Scientist: The target is a DUF433 domain-containing protein from Cyanophyceae: MNAKLVNSLVQIIESLTPEEQSLLFERLHNNTIQVTPGVCGGQPRIRNTRIPVWTLVAFRQQGADDEELLRNYPTLNPADLSATWLYYEQHREECDRVIASLNEDRDD

The starting nanobody, numbered sequentially along its chain, is: QVQLQESGGGLVQPGGSLRLSCAASGTTLKGHIVGWYRQAPGKERELVASIIGYDYTEYAESVEGRFTISRDNVKNTLYLQMNSLKPEDTAMYYCRDFKTKSWGQGTQVTVSS

Predicted starting complex, target first:
């Protein structure tokens, strides 16, 4: 791991204007969270994987941390999780509704 | 006190089948994310199958189409049906309840070539 590189990137990012920071995060987010119209209800997914945002959120809501999620989903990297949490904060209500619908008891 | 107890492991020939059970006490598994992990000698523990919510299931690519996870809410028991077993499936299999952060003690599955 190259901590000096990471620290340098943080300093560069923190020197950006708020507008430039927003553009950077938008471009990083657009590469990470994908929506496929007309397929599986159009649920947001991580890049080109079959892993929906709501899946990762559901695990986190039941106590999984990032390390456990990365072990359980080896195709993901830490940036994928960061983008997922940012997406969730922007779409909390929709995501929580999907998760709640999965917990409905259909046998009753 | 939450306890998870696995059973059903054993020695089986390639191509054979086993059904693992995980009986839970001290908690109700309904509504919990639950799953099966396995750990082969010299390897890290890996998630094999999980249930999210009522009946949404996920599988590791290496077992998809061969393994089936299910839960009986009346018996409070999680199952793993393992078909078309391969030597690569040899491992200690563990039950996990994510909500309570609980693990079972494991059951050994050995597929001899």
């Amino acid at each position: 791991m190259n901590a000096k590189l990471v620290n340098s990137l943080v300093q560069i990012i923190e020197s950006l204007t708020p507008e430039e920071q927003s553009l950077l995060f938008e471009r990083l987010h657009n590469n990470t969270i994908q929506v496929t119209p007309g397929v599986c209800g159009g649920q947001p997914r991580i890049r080109n994987t079959r892993i929906p945002v709501w899946t990762l959120v559901a695990f986190r809501q039941q106590g999984a941390d990032d390390e456990e999620l990365l072990r359980n989903y080896p195709t993901l990297n830490p940036a994928d999780l960061s983008a997922t949490w940012l997406y969730y904060e922007q779409h909390r209500e929709e995501c929580d509704r999907v998760i709640a619908s999965l917990n409905e008891d259909r046998d009753d | 006190q939450v306890q998870l107890q696995e059973s059903g492991g054993g020695l089986v020939q390639p191509g054979g089948s086993l059904r693992l059970s995980c009986a839970a006490s001290g908690t109700t598994l309904k509504g919990h994310i639950v799953g099966w992990y396995r750990q082969a000698p010299g390897k890290e523990r890996e998630l094999v199958a999980s249930i999210i919510g009522y009946d949404y299931t996920e599988y590791a690519e290496s077992v998809e189409g061969r393994f089936t996870i299910s839960r009986d809410n009346v018996k409070n028991t999680l199952y793993l049906q393992m078909n078309s077993l391969k030597p690569e499936d040899t491992a200690m299999y563990y039950c996990r309840d994510f909500k309570t952060k609980s693990w079972g003690q494991g059951t050994q599955v050995t597929v001899s070539s």

Colleague: All the structures and changes in binding here are predicted by a computational model, and none is measured.

Scientist: What happens in the first round, with the binder's His32 to Leu in CDR1?

Colleague: It ranks worse, so the starting design remains the parent sequence. Either side chain only grazes the target's Gln62, but in CDR3 the binder's Phe98 loses contact with the target's Glu68, and its Lys99 with Gln62. The effect seems indirect.

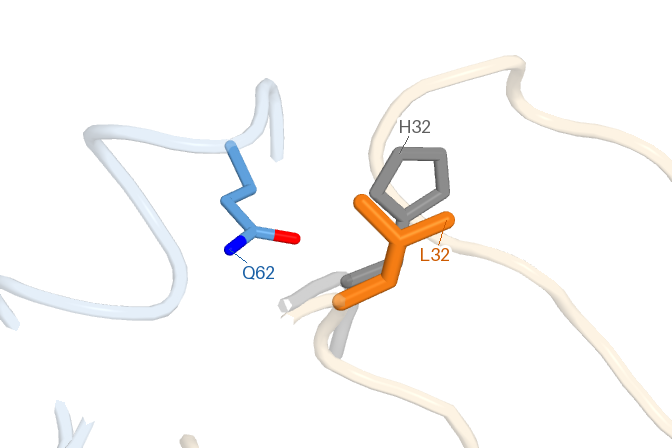
His32 to Leu near the target's Gln62, with the old side chain gray, the new one orange and target residues blue. The close-ups each come from a single predicted structure, whose polar contacts are dashed; the description keeps to bonds found in a majority of the models.

Scientist: And Tyr54 to Arg, in CDR2?

Colleague: That is superior by the score and becomes the parent sequence. Tyrosine lies along the target's Asp105, Arg106 and Asp107, hydrogen bonding to Asp107. Arginine trades these for a hydrogen bond to the backbone of Glu104, keeping the backbone-to-backbone bond with Leu102. The binder's Asp55 also loses its salt bridge to Arg106. A positive charge might suit this acidic tail, but arginine forms no salt bridge, so shedding the bulky ring could be what helps.

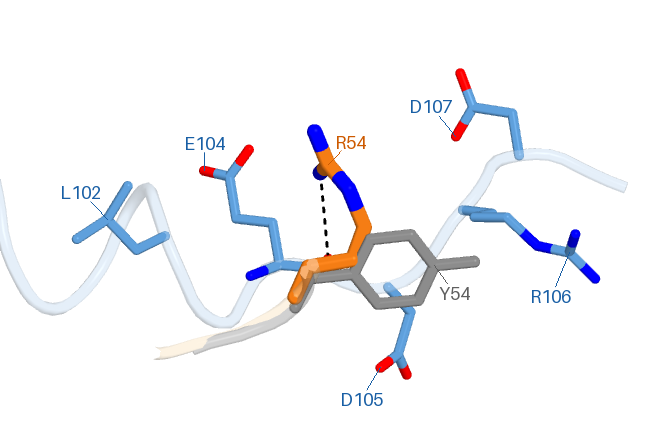
Tyr54 to Arg, with the target's Leu102 and Glu104 through Asp107.

Scientist: What about Tyr56 to Arg, in the same loop?

Colleague: The model makes it less likely to bind, and tyrosine stays. The ring rests against the target's Trp54, whereas arginine lies against Pro52 and Leu102 instead. The binder's Glu58 also stops nestling against the target's Tyr73. A flexible, charged chain is probably a poor substitute for an aromatic partner to tryptophan.

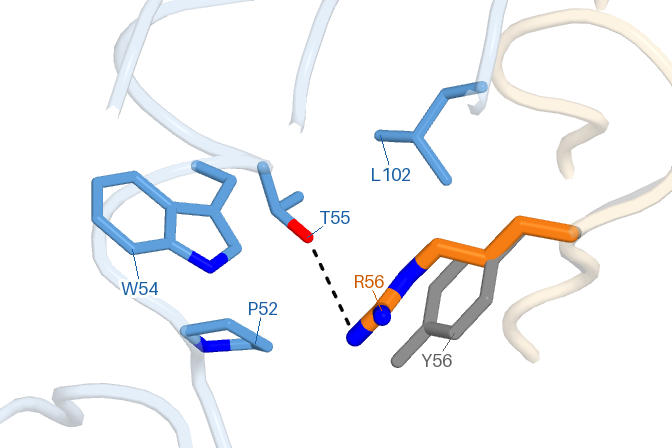
Tyr56 to Arg, with the target's Pro52, Trp54, Thr55 and Leu102.

Scientist: How does Gly53 to Asp fare in CDR2?

Colleague: It ranks far worse and is dropped. Glycine hardly reaches the target's Leu102 and Asn103, while aspartate presses against both and hydrogen bonds to the Asn103 backbone. But the binder's neighbouring Arg54 loses its bonds to the backbones of Leu102 and Glu104. That disruption, with a negative charge set beside an acidic tail, plausibly outweighs the new contacts.

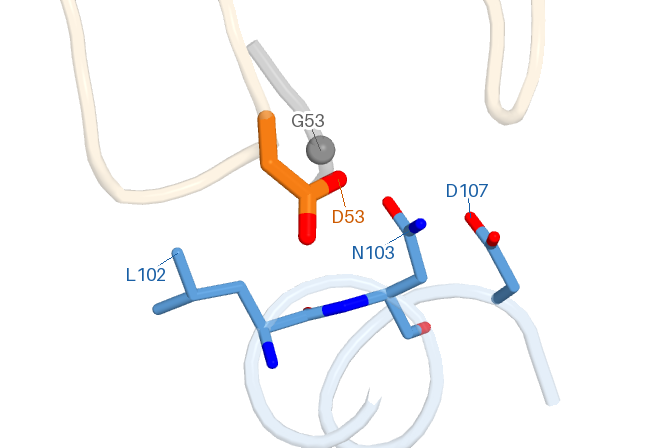
Gly53 to Asp, with the target's Leu102, Asn103 and Asp107.

Scientist: And Gly53 to Thr?

Colleague: It ranks about level, so the parent sequence keeps glycine. Threonine touches the target's Trp54, Leu102 and Asn103 and hydrogen bonds to the Leu102 backbone, while the binder's Arg54 retains its bonds. There is evidently room for a small neutral side chain. Small losses elsewhere, such as the binder's Tyr37 easing away from the target's Asn72, may offset the gains.

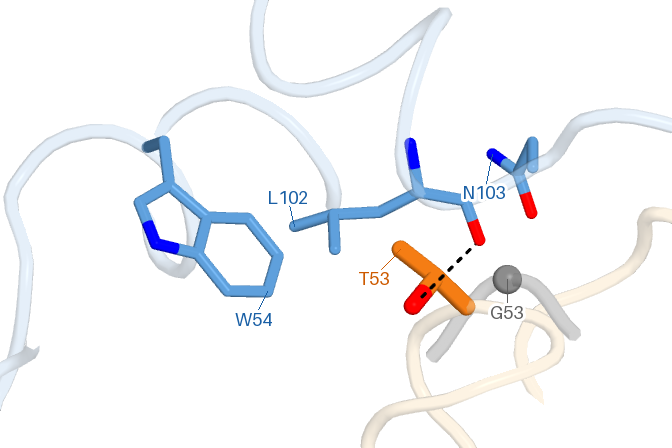
Gly53 to Thr, with the target's Trp54, Leu102 and Asn103.

Scientist: What does reversing a charge do, with Arg54 to Glu?

Colleague: The score is essentially unchanged, and arginine stays. Glutamate loses the hydrogen bond to the target's Glu104, touches Asn103 and sits near the like-charged Asp105. The backbone bond to Leu102 survives. That argues against positive charge as the source of the earlier gain.

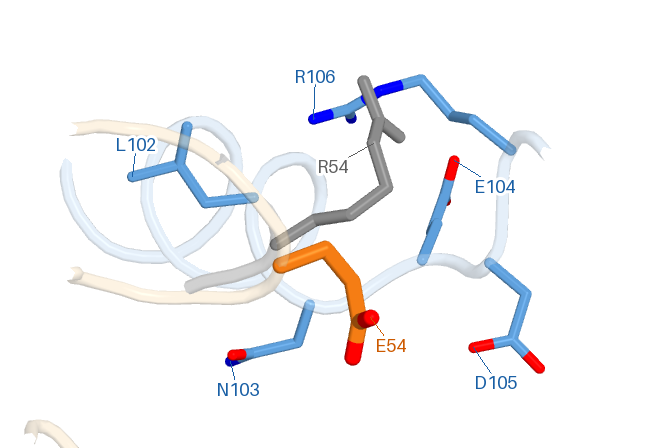
Arg54 to Glu, with the target's Leu102 through Arg106.

Scientist: Back in CDR1, what about His32 to Thr?

Colleague: It is far inferior by the score and is discarded. Threonine, like histidine, only brushes the target's Gln62. However, the binder's flanking Gly31 and Ile33 both lose their backbone hydrogen bonds to Gln62, and its Phe98 leaves the target's Glu68. Histidine may hold the loop in a shape that presents those backbone groups.

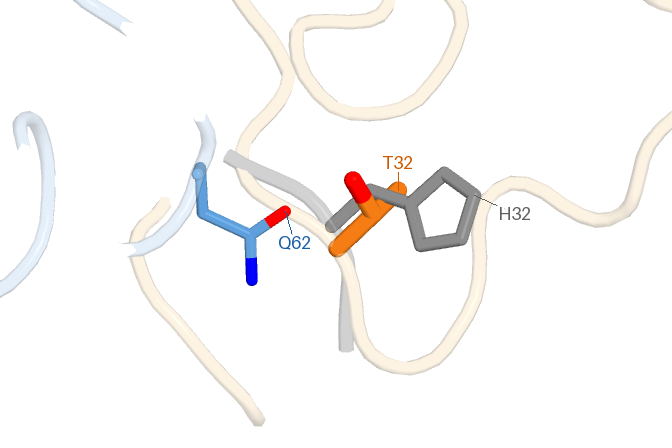
His32 to Thr, beside the target's Gln62.

Scientist: How about Ser50 to Asn, in CDR2?

Colleague: It ranks much the same and is not carried forward. Serine scarcely meets the target's Phe59, and the longer asparagine settles against it. A polar amide probably gains little from touching a hydrophobic ring.

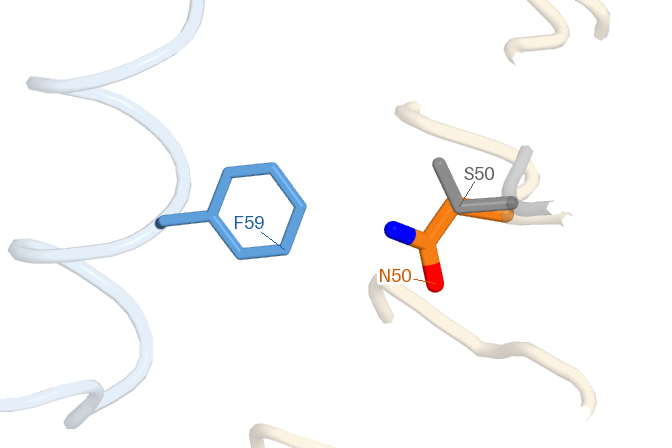
Ser50 to Asn, beside the target's Phe59.

Scientist: And Ile52 to Met, two residues along?

Colleague: By the model it is less likely to bind, so isoleucine stays. Methionine leaves isoleucine's partner, the target's Phe59, for Ala58, Leu102 and Asn103. The binder's Tyr56 and Glu58 gain hydrogen bonds to the target's Thr55, but its Arg54 loses the bonds to Leu102 and Glu104, and its Lys30 loses a salt bridge to Asp105. The longer chain seems to disturb how CDR2 meets the tail.

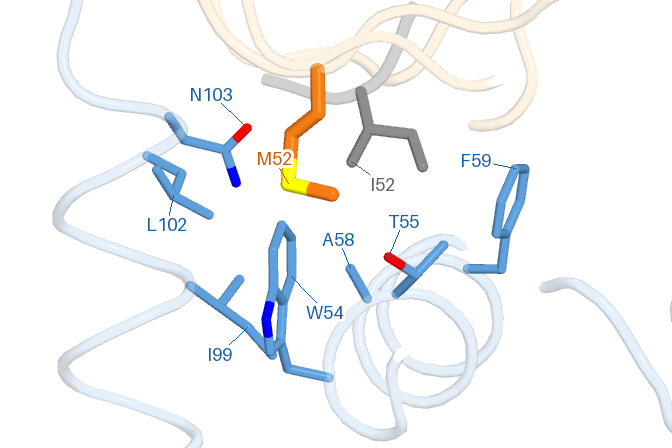
Ile52 to Met, with target residues including Ala58, Phe59, Leu102 and Asn103.

Scientist: What does His32 to Gln give?

Colleague: A design that ranks far worse, leaving histidine in place. Contact with the target's Gln62 is still marginal, but the binder's Gly31 loses its backbone bond to that residue, and Lys99 loses its contact too. Neither a hydrophobic nor a polar replacement has matched histidine, which supports a role in shaping the loop.

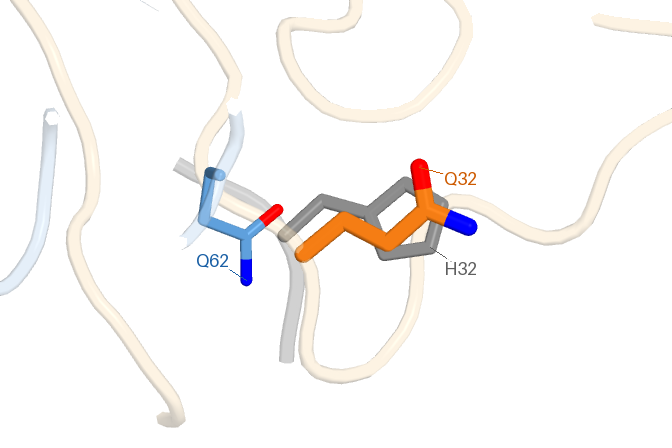
His32 to Gln, beside the target's Gln62.

Scientist: And next door, Gly31 to Asn?

Colleague: The model finds it more likely to bind, and it joins Arg54 in the parent sequence. The backbone bond to the target's Gln62 remains, while the new side chain lies against Asn103 and hydrogen bonds to the Glu104 backbone. The binder's Arg54 gives up its own bond there but now rests against Glu104, as does Lys30, and the binder's framework Asn73 gains a hydrogen bond to it. Asparagine appears to link two parts of the target, the Gln62 helix and the tail.

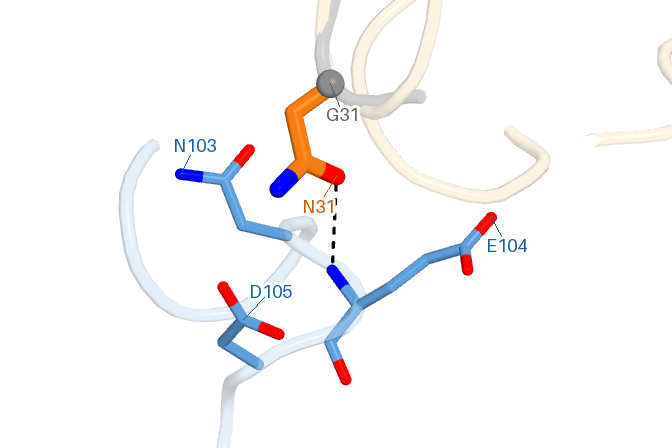
Gly31 to Asn, with the target's Asn103, Glu104 and Asp105.

Scientist: What if a whole side chain goes, with Arg54 to Gly?

Colleague: It is about equal by the score, so arginine is retained. Glycine loses contact with the target's Glu104 but keeps the backbone bond to Leu102, and the binder's Ile52 picks up the target's Thr55. Since both glutamate and glycine can stand in for arginine, the backbone seems to matter most here, and the earlier gain probably comes from removing tyrosine.

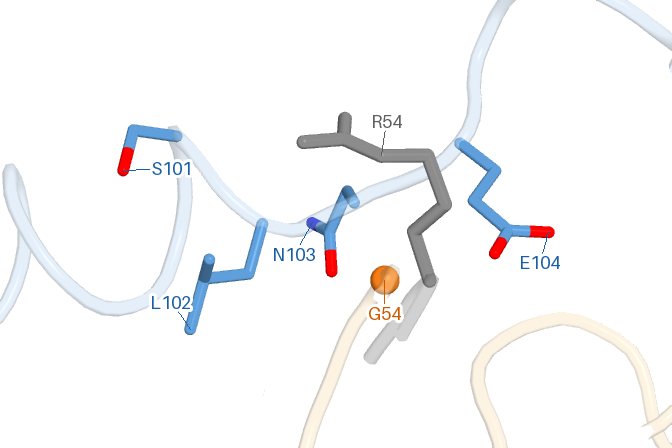
Arg54 to Gly, with the target's Ser101 through Glu104.

Scientist: How does Asn31 to Asp compare?

Colleague: It ranks worse, and asparagine stays. Aspartate keeps the contacts with the target's Gln62 and Asn103 but not the bond to the Glu104 backbone, which passes back to the binder's Arg54. The binder's Lys30 and Asn73 also let go of Glu104. Aspartate has nearly the same shape, but its side chain cannot donate a hydrogen bond and may be repelled by the acidic tail.

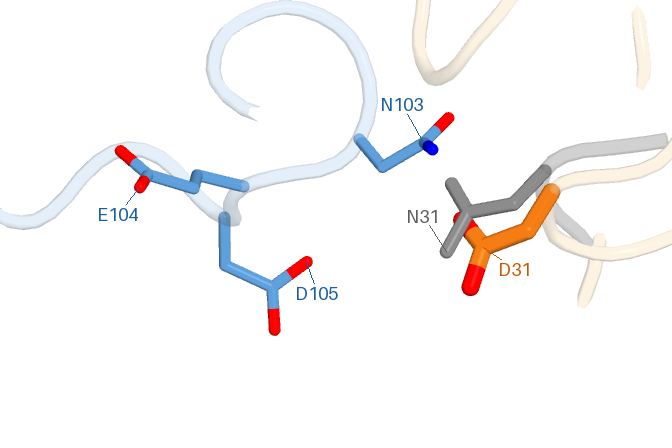
Asn31 to Asp, with the target's Asn103, Glu104 and Asp105.

Scientist: And the opposite charge, Asn31 to Arg?

Colleague: That is inferior by the score and is set aside. Arginine forms a salt bridge with the target's Asp105 and a hydrogen bond to the Asn103 backbone. Yet the binder's residues 31, 30, 54 and 73 all lose their contacts with the target's Glu104. Both charged replacements break up that cluster, suggesting that a short neutral amide fits better than even a complementary charge.

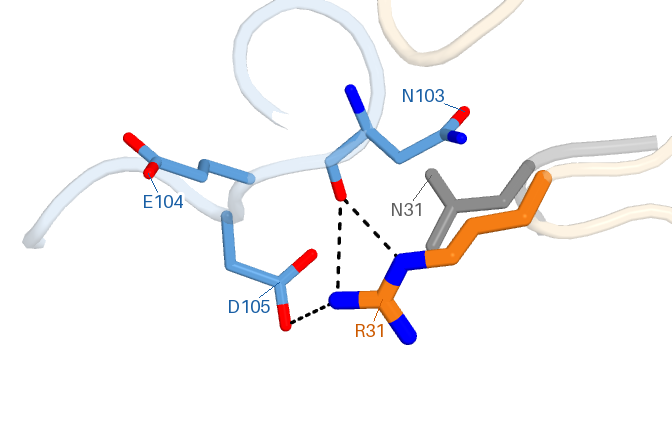
Asn31 to Arg, with the target's Asn103, Glu104 and Asp105.

Scientist: In CDR3, what does Lys101 to Pro do?

Colleague: It makes the design less likely to bind, by the model, so lysine is kept. Lysine reaches Gly63 in a target loop, whereas proline has no lasting target contact. The binder's Phe98 also comes away from the target's Glu68. Proline lacks lysine's reach, and its rigid ring may reshape CDR3.

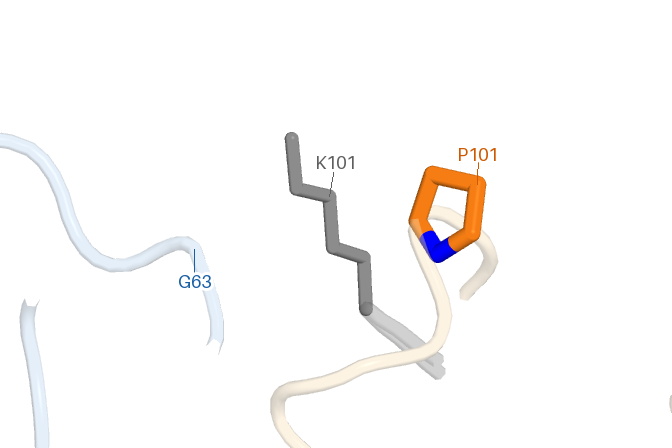
Lys101 to Pro, near the target's Gly63.

Scientist: And Phe98 to Val, in that same loop?

Colleague: It ranks better and enters the parent sequence alongside Asn31 and Arg54. Phenylalanine touches the target's Phe59 and Glu68. Valine keeps Phe59 and exchanges Glu68 for Gln62 and Ala64, while the binder's Lys30 gains a salt bridge to the target's Glu104. A compact hydrophobic group probably fits more snugly where the helix ends and the loop begins.

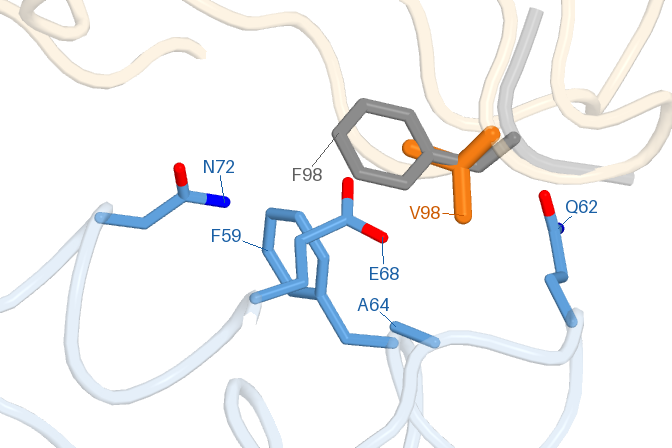
Phe98 to Val, with the target's Phe59, Gln62, Ala64, Glu68 and Asn72.

Scientist: What about Tyr56 to Phe, in CDR2?

Colleague: Its rank hardly moves, and tyrosine remains. Both rings lie against the target's Trp54, so the hydroxyl appears dispensable.

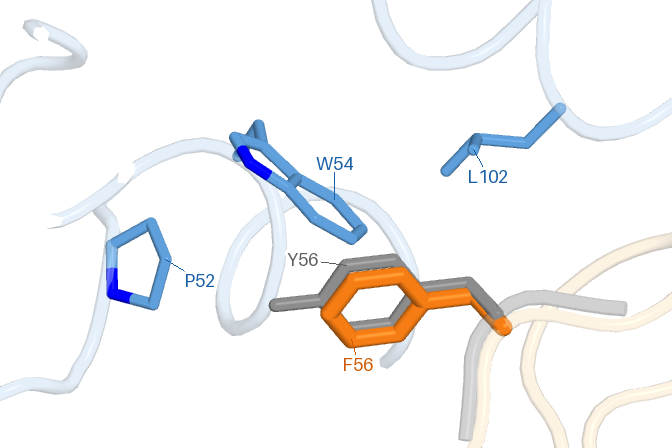
Tyr56 to Phe, with the target's Pro52, Trp54 and Leu102.

Scientist: And Lys99 to Arg, in CDR3?

Colleague: The two are comparable by the score, so lysine stays. Each long, positively charged side chain leans on the target's Gln62, and arginine adds no new interaction.

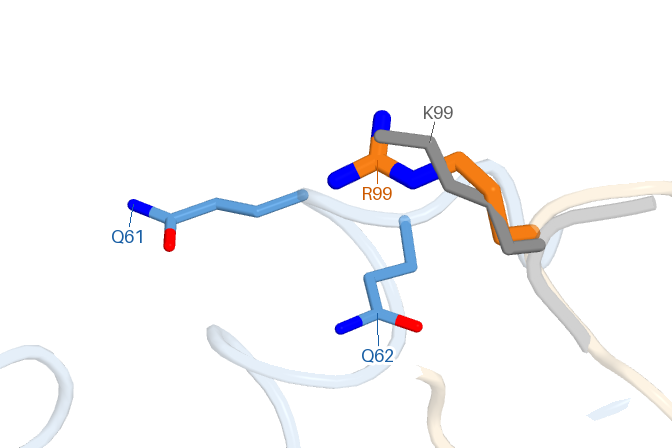
Lys99 to Arg, with the target's Gln61 and Gln62.

Scientist: How does Tyr56 to Arg do now that Asn31 and Val98 are present?

Colleague: It again ranks worse and is not kept. Arginine gives up the target's Trp54 and only skims Pro52 and Thr55. The binder's Glu58 gains a hydrogen bond to Thr55 but loses its snug contact with the target's Tyr73, and the binder's Lys30 loses its salt bridge to Glu104. With phenylalanine tolerated and arginine inferior in both backgrounds, the aromatic ring looks like the important feature.

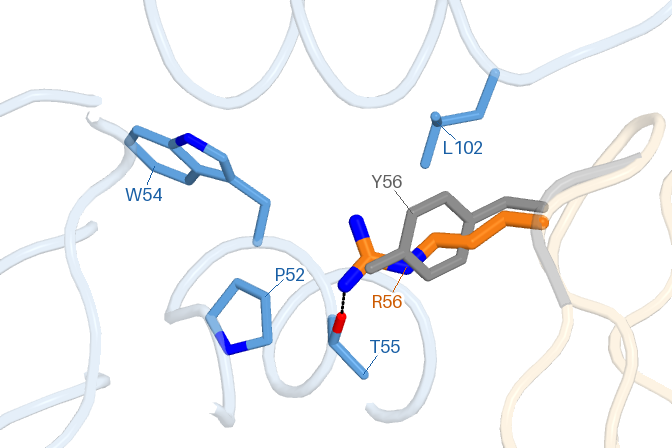
Tyr56 to Arg, with the target's Pro52, Trp54, Thr55 and Leu102.

Scientist: Which design comes out best overall?

Colleague: The one carrying Gly31 to Asn, Tyr54 to Arg and Phe98 to Val. It ranks far better than the start, and its predicted interface is confident. Its sequence is: QVQLQESGGGLVQPGGSLRLSCAASGTTLKNHIVGWYRQAPGKERELVASIIGRDYTEYAESVEGRFTISRDNVKNTLYLQMNSLKPEDTAMYYCRDVKTKSWGQGTQVTVSS

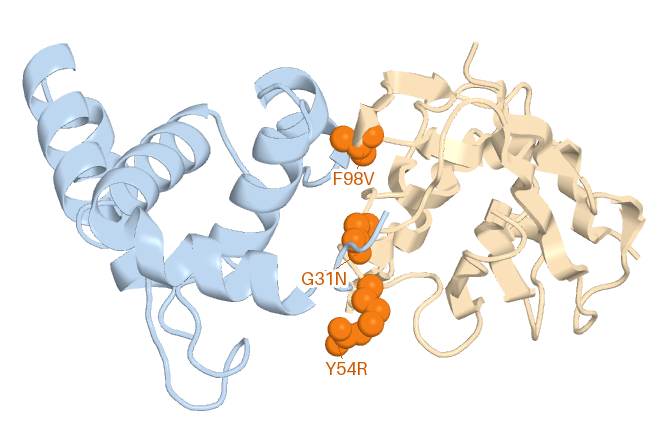
The whole final complex, with the target pale blue, the binder pale orange and the side chains that differ from the start as orange spheres.

Scientist: So what does this target want from a binder?

Colleague: The predictions favor compact hydrophobic side chains around the target's Phe59, supplied by the binder's Ile33, Ile52 and Val98, and an aromatic ring at binder position 56 against the target's Trp54. They also favor backbone hydrogen bonds from binder positions 31 and 33 to the target's Gln62, apparently supported by His32, and from position 54 to the target's Leu102. That position accepts arginine, glutamate or glycine.

At the acidic tail, they favor a neutral asparagine at binder position 31, with the binder's Lys30, Arg54 and Asn73 gathered around the target's Glu104. The binder's Lys101 is worth keeping for its reach to the target's Gly63. The modelled interface also pairs the binder's Arg96 with the target's Glu68, its Tyr37 and Leu47 with Asn72, and its Glu58 with Tyr73, though no mutation tests these directly.

On the binder, the predictions argue against replacing His32, and against a charge at 31, methionine at 52, aspartate at 53, tyrosine at 54, arginine at 56, phenylalanine at 98 or proline at 101. An added contact or salt bridge tends not to pay when it costs the existing hydrogen bonds to the target's backbone.